How can a helical binder grip a surface where a few nonpolar side chains lie scattered among polar and charged ones? That is the problem posed by the strands and loops of this site on a DUF1579 domain-containing protein from the Bacteroidota/Chlorobiota group. All structures and outcomes here are computed predictions, untested by experiment.

Target sequence: METQEIAHNHLDKFVGKWNTQGLVLPTNTSAGIEVKGSDTYEWLPGGYFLLHKVDVSIGDDKVQTFEVIGLDKDANHYTMQHYDNKGNSGSMTATLADDLWIFKGESLLFKGRFSEEDTVFSGVWEQLNKEKVWTPYMNIKLSRDLS

Starting minibinder, 94 residues: SRRKRERSEEEYEKEDREIIREAAEEVREALESGEMDAEEVYEELKQLLANLRSGKYRKTMELALSFAEDEEDEEELRRQLAIYFQVLLGLLAQ

Predicted complex (target, then binder):
Amino acid sequence: METQEIAHNHLDKFVGKWNTQGLVLPTNTSAGIEVKGSDTYEWLPGGYFLLHKVDVSIGDDKVQTFEVIGLDKDANHYTMQHYDNKGNSGSMTATLADDLWIFKGESLLFKGRFSEEDTVFSGVWEQLNKEKVWTPYMNIKLSRDLS
Amino acid sequence: SRRKRERSEEEYEKEDREIIREAAEEVREALESGEMDAEEVYEELKQLLANLRSGKYRKTMELALSFAEDEEDEEELRRQLAIYFQVLLGLLAQ
Repeated sequence: METQEIAHNHLDKFVGKWNTQGLVLPTNTSAGIEVKGSDTYEWLPGGYFLLHKVDVSIGDDKVQTFEVIGLDKDANHYTMQHYDNKGNSGSMTATLADDLWIFKGESLLFKGRFSEEDTVFSGVWEQLNKEKVWTPYMNIKLSRDLS
Repeated sequence: SRRKRERSEEEYEKEDREIIREAAEEVREALESGEMDAEEVYEELKQLLANLRSGKYRKTMELALSFAEDEEDEEELRRQLAIYFQVLLGLLAQ
């Protein structure tokens, strides 16, 4: 199989609409914050790039992110470029190894996987603290919207 | 005889903090032992935390526990228990 076809198959598992639940973990200075909303993934024309849209509320704060995902150097590496409703933009890399998806930026790291016959995608966001230790800060669970 | 008094949210929070402290100690002991049956600890944690009354604590813990619902992988359950310990400590520190 060609690299692009393998990459397409890996990314195709995301395609569709997902109901999103999450929890920003409580700390000594803040309460736990519920995350809820939706995530959608669809192929852009040509089938080389996957468009990911995030539409969630973190407590009362609306977060809307537009993200484009594409093949990088091989079928286990992807680029991710995002833009949000707060005026922020940036990039991350995605790595797939042994069914584990890792999304990594400079100070953010996500580790997650598909389960329940690919109807659930869930994982944990971690952030780099002052001591340069990766610390969990948010659980996320996407459940495929089958309505 | 005395009038029955309705409990306030503040009273529920105080009672719940004792439950949360107990849960945190049980998870800490399990994590430190190294001989953890993660599924058994998770189920015990669910039962203990089912007694929470405060909407503040109960809703947070129900949501946190839902992330491991139906999880069968021992390693993933252990990771979730460590996260639950962090959650419980965060709630106690408030």

The binder meets the target mainly through helices 3 and 4. Each round mutates the best design so far and is judged against it.

## Round 1

Q: Binder loop residue Asp70 lies near the target's like-charged Glu116, and Gly90 in helix 4 grazes target Pro26 and Thr27. What happens with lysine in place of Asp70 and tyrosine in place of Gly90?

A: Predicted binding is greatly reduced, and no reliable pose emerges. The tyrosine may crowd the target loop, though either mutation could be responsible.

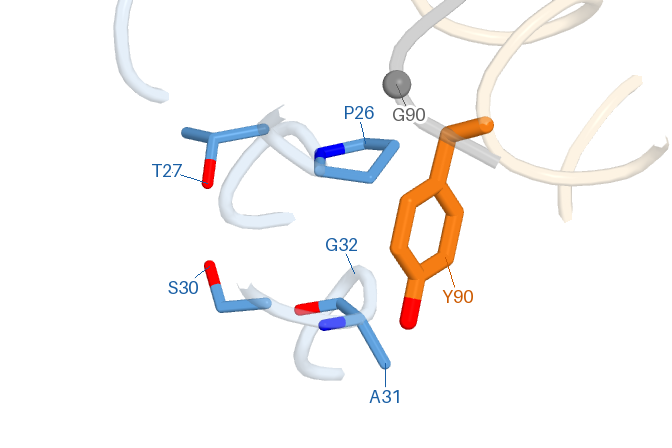
Tyrosine in place of binder Gly90 near target Pro26 and Thr27, with the old residue gray, the new orange and the target's residues blue. Only one of the repeated predictions is pictured each time, with dashes for its possible hydrogen bonds; the discussion ignores those that don't recur across predictions.

## Round 2

Q: Binder Phe67 in helix 3 rests against target Gln21, Gly22, Leu23, Asn139, Ile140 and Lys141. How does leucine in place of Phe67 fare?

A: It outperforms the start in silico and is carried forward. Leucine keeps all those partners except Ile140, so it may fit the strands more comfortably than the ring while remaining nonpolar.

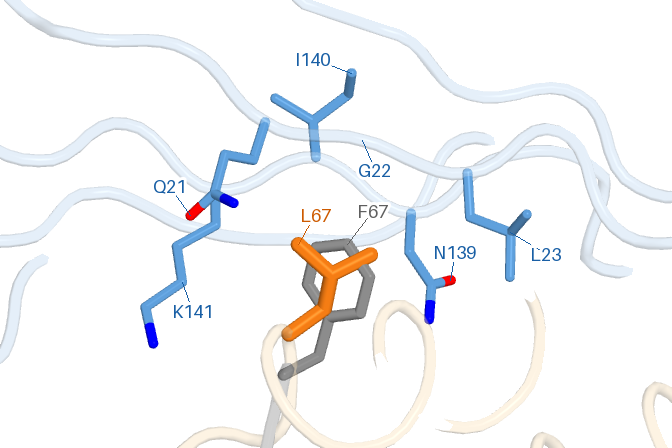
Leucine in place of binder Phe67, with target Gln21, Leu23, Asn139 and Lys141.

## Round 3

Q: In binder helix 3, Leu63 contacts target Gly22, Leu23 and Glu34, while Glu69 hydrogen-bonds to target Ser122. What about arginine in place of each?

A: The pair is predicted to impair binding severely. The binder has no dependable placement, perhaps because a nonpolar contact, a hydrogen bond or both are disrupted.

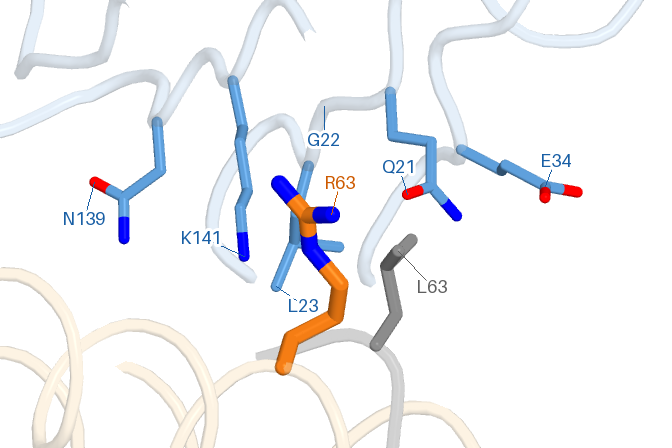
Arginine in place of binder Leu63, overlaid on the earlier pose near target Leu23 and Glu34.

## Round 4

Q: Binder Ile83 in helix 4 now leans on target Val124. What does alanine in place of Ile83 do?

A: The modelled interface deteriorates. Alanine touches target Val124 and Pro136, but the pose shifts. Binder Thr60 gains contacts with target Ala31 and Gly32, while binder Lys59, Ala93 and Gln94 lose theirs with target Glu34, Asn28 and Ser30, respectively. Isoleucine's shape probably helps seat the helix.

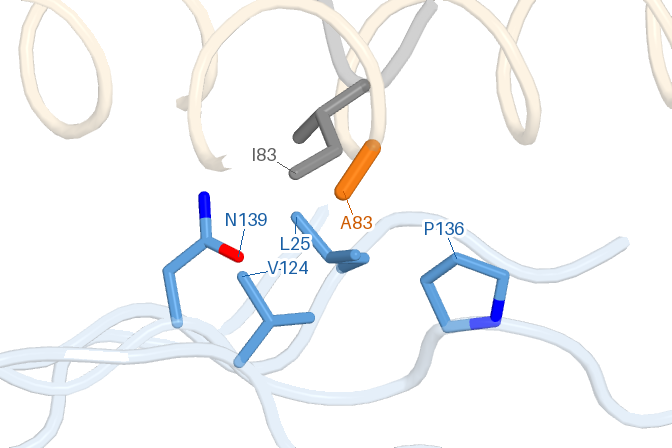
Alanine in place of binder Ile83, with target Val124 and Pro136.

## Round 5

Q: In binder helix 3, Lys59 forms a salt bridge with target Glu34, and Ala64 brushes target Leu23. What follows from alanine in place of Lys59 and arginine in place of Ala64?

A: This variant underperforms badly in silico, with no trustworthy pose. Losing the bridge or forcing a long, charged side chain beside Leu23 could explain it.

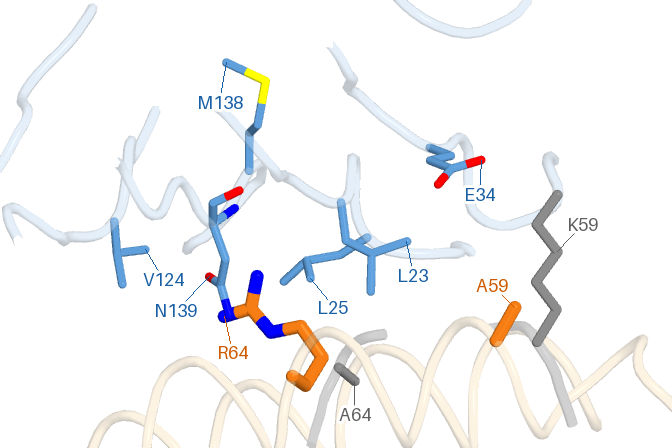
Alanine in place of binder Lys59 and arginine in place of Ala64, overlaid on the earlier pose near target Leu23 and Glu34.

## Round 6

Q: Binder Ala64 skims target Leu23, and binder Glu69 hydrogen-bonds to target Ser122. How do aspartate in place of Ala64 and leucine in place of Glu69 fare?

A: Together they are predicted to be highly damaging, leaving the pose uncertain. Aspartate brings charge toward a nonpolar residue, and leucine's side chain cannot hydrogen-bond; either might matter.

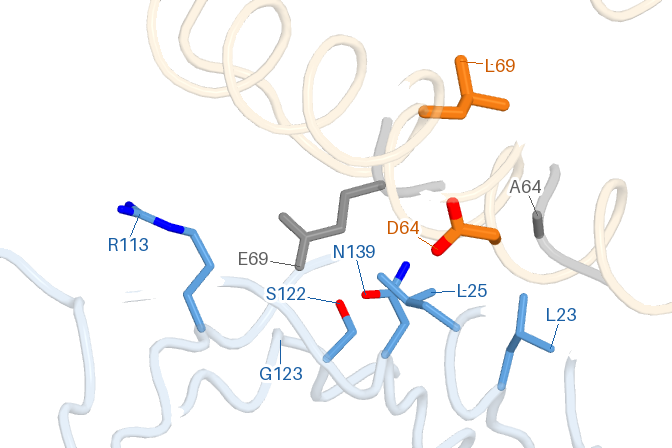
Aspartate in place of binder Ala64 and leucine in place of Glu69, overlaid on the earlier pose near target Leu23 and Ser122.

## Round 7

Q: Binder Leu67 touches target Gln21, Gly22, Leu23, Asn139 and Lys141. What happens with isoleucine in place of Leu67?

A: Predicted binding is sharply reduced. The contacts with Gln21 and Leu23 disappear. Since the two side chains are isomers, shape is the likely cause: isoleucine branches closer to the backbone.

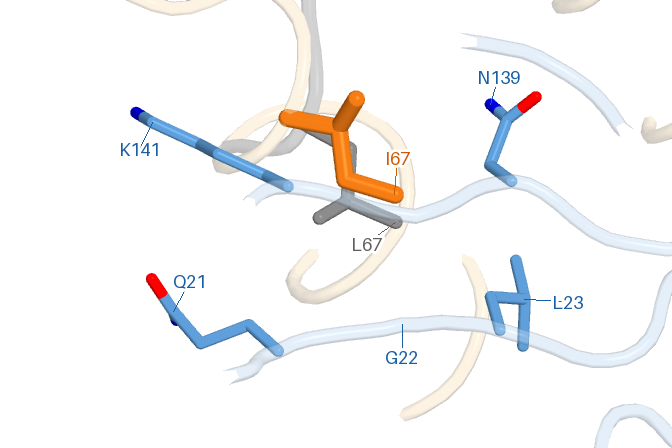
Isoleucine in place of binder Leu67, with target Gln21, Gly22 and Leu23.

## Round 8

Q: Binder Leu63 meets target Gly22, Leu23 and Glu34, and binder Glu69 hydrogen-bonds to target Ser122. What about phenylalanine in place of Leu63 and arginine in place of Glu69?

A: The modelled interface deteriorates severely, and no convincing arrangement is found. The ring may be too bulky, but the arginine shared with round 3 could account for both results.

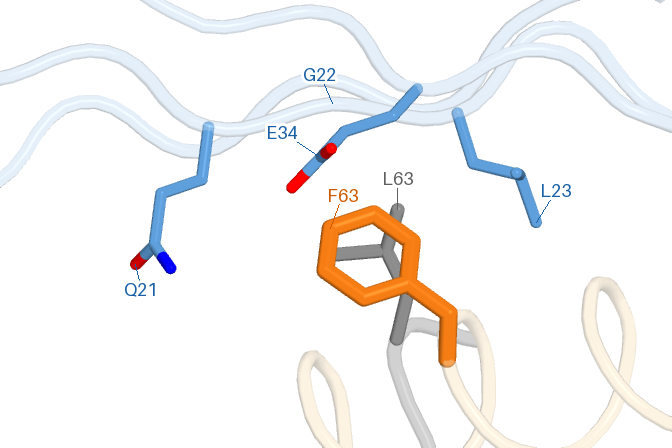
Phenylalanine in place of binder Leu63, with target Gly22, Leu23 and Glu34.

## Round 9

Q: Binder Lys59 pairs with target Glu34, and Ala93 in helix 4 touches target Asn28. What do asparagine in place of Lys59 and isoleucine in place of Ala93 do?

A: They are predicted to impair binding greatly. The pose is unresolved, so a lost salt bridge and crowding at Asn28 remain only possible explanations.

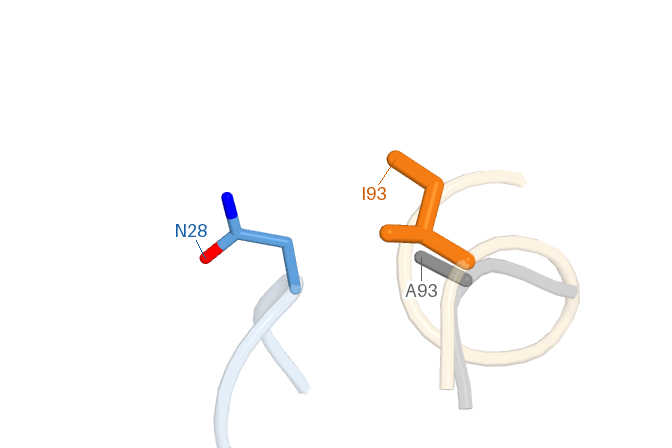
Isoleucine in place of binder Ala93, with target Asn28.

## Round 10

Q: Binder Leu67 spans target Gln21 to Leu23, Asn139 and Lys141. How does arginine in place of Leu67 fare?

A: It underperforms by a wide margin in silico and cannot be placed reliably. A long, charged side chain probably suits this spot poorly, since burying its charge is costly.

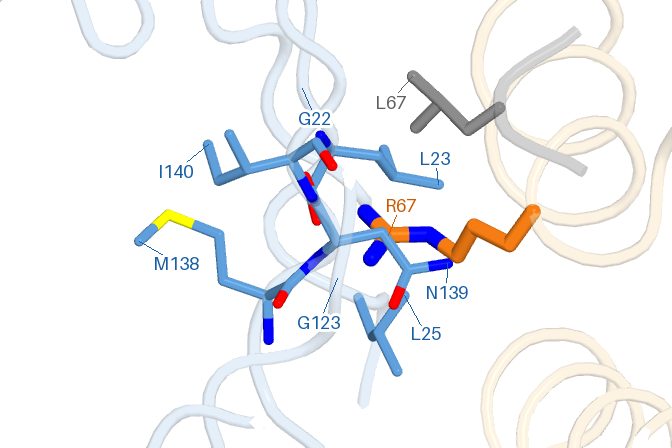
Arginine in place of binder Leu67, overlaid on the earlier pose near target Leu23 and Asn139.

## Round 11

Q: Binder Ala64 makes only glancing contact with target Leu23. What comes of methionine in place of Ala64?

A: Predicted binding is much reduced, with no credible pose. Methionine is uncharged, so limited room seems the simplest explanation, and it also fits the arginine and aspartate variants.

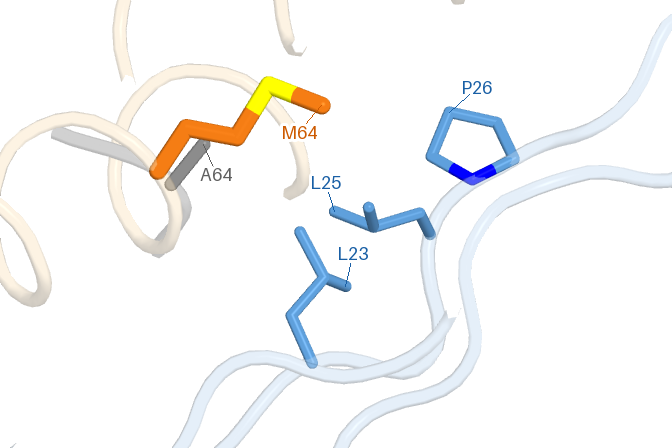
Methionine in place of binder Ala64, with target Leu23, Leu25 and Pro26.

## Round 12

Q: Binder Glu62 in helix 3 has no consistent target partner, and Gly90 grazes target Pro26 and Thr27. What about lysine in place of Glu62 and alanine in place of Gly90?

A: The modelled interface improves greatly, and both mutations join Leu67 in the best design so far. Ala90 settles against target Thr27, while Lys62 still lacks a partner. Binder Asp70 gains contact with target Glu116 and a salt bridge to target Lys141. Meanwhile, binder Glu72 approaches the like-charged Glu116, and binder Lys59 loses its bridge to target Glu34.

Alanine may fill a small gap and steady the helix, and lysine may alter the charge balance. Neither is tested alone, so the credit cannot be assigned.

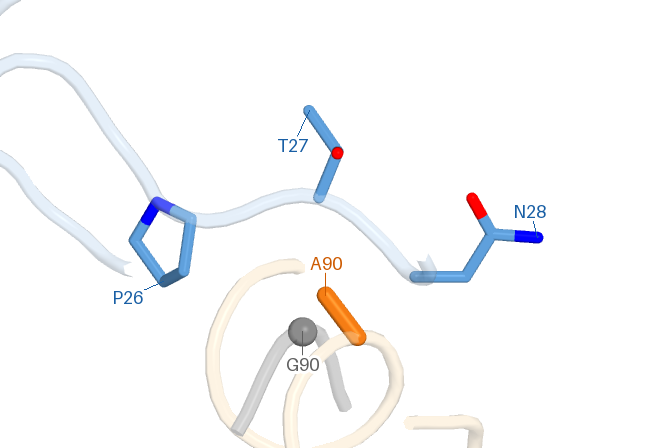
Alanine in place of binder Gly90, with target Pro26, Thr27 and Asn28.

## Round 13

Q: Binder Glu69 now just brushes target Lys141, while Ile83 contacts target Leu25, Val124 and Pro136. What happens with leucine in place of Glu69 and methionine in place of Ile83?

A: The combination is predicted to be very damaging. Leu69 has no lasting contact, and Met83 keeps only Pro136. Binder Glu71 gains a salt bridge to target Arg113, but binder Asp70 loses its packing against target Glu116, and binder Gln80 its hydrogen bond to target Asn139. Unbranched methionine may cover the nonpolar patch less well, though Leu69 could contribute.

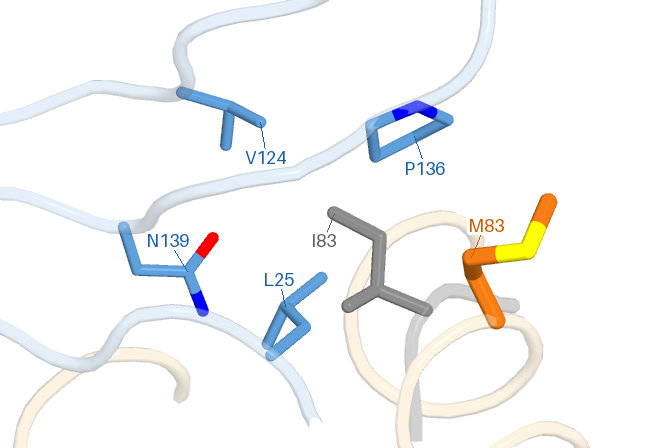
Methionine in place of binder Ile83, with target Leu25, Val124 and Pro136.

## Round 14

Q: In binder helix 4, Glu76 skims target Arg113, and Val87 rests on target Leu25 and Pro26. How do tryptophan in place of Glu76 and glutamine in place of Val87 fare?

A: Predicted binding is steeply reduced, and the binder's position is uncertain. A polar amide probably suits Leu25 and Pro26 poorly, but tryptophan's bulk may also interfere.

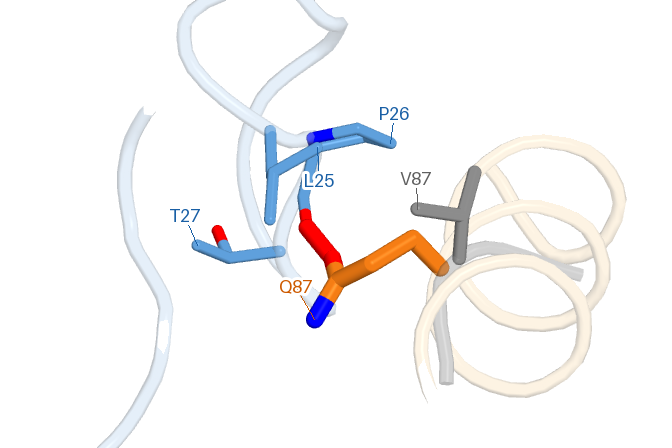
Glutamine in place of binder Val87, with target Leu25 and Pro26.

## Round 15

Q: In binder helix 4, Arg79 lightly touches target Lys111, and Ala90 sits against target Thr27. What do aspartate in place of Arg79 and leucine in place of Ala90 do?

A: The variant underperforms heavily in silico, without a dependable pose. Leucine may crowd the loop, as suspected for tyrosine, although the charge reversal cannot be excluded.

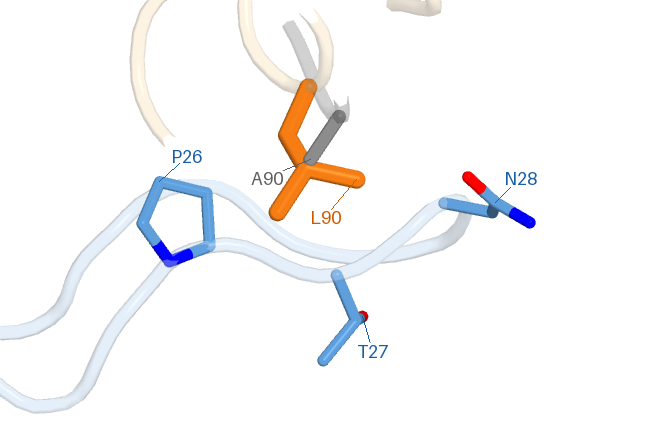
Leucine in place of binder Ala90, with target Pro26, Thr27 and Asn28.

## What the predictions favor

The best design overall comes from round 12. It carries Lys62, Leu67 and Ala90, has a confidently modelled interface and far outperforms the start in silico.

Final sequence: SRRKRERSEEEYEKEDREIIREAAEEVREALESGEMDAEEVYEELKQLLANLRSGKYRKTMKLALSLAEDEEDEEELRRQLAIYFQVLLALLAQ

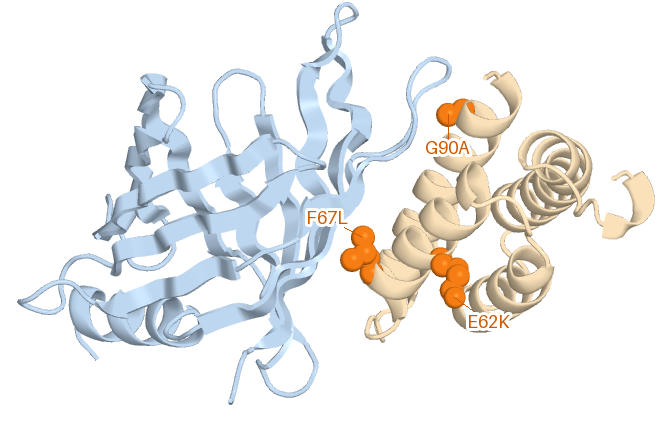
The final complex, with the target pale blue, the binder pale orange and side chains that differ from the start as orange spheres.

The predictions favor closely fitted nonpolar side chains: binder Leu63 and Leu67 around target Leu23, and binder Ile83, Val87 and Leu91 across target Leu25, Pro26, Val124 and Pro136. Single mutations support leucine at 67 over phenylalanine, isoleucine or arginine, isoleucine at 83 over alanine, and alanine at 64 over methionine. Paired mutations suggest, less firmly, alanine at 90 and 93 beside the target loop.

Polar contacts complete the modelled interface, linking binder Ser66 and Asp70 to target Lys141, binder Gln80 to target Asn139, and binder Gln94 to the target loop's backbone.

On the binder, the predictions argue against bulk at 64 and probably 90, and against charge or branching near the backbone at 67. Polar side chains at 63 or 87 and replacements for Glu69 also look risky, though these appear only alongside other mutations.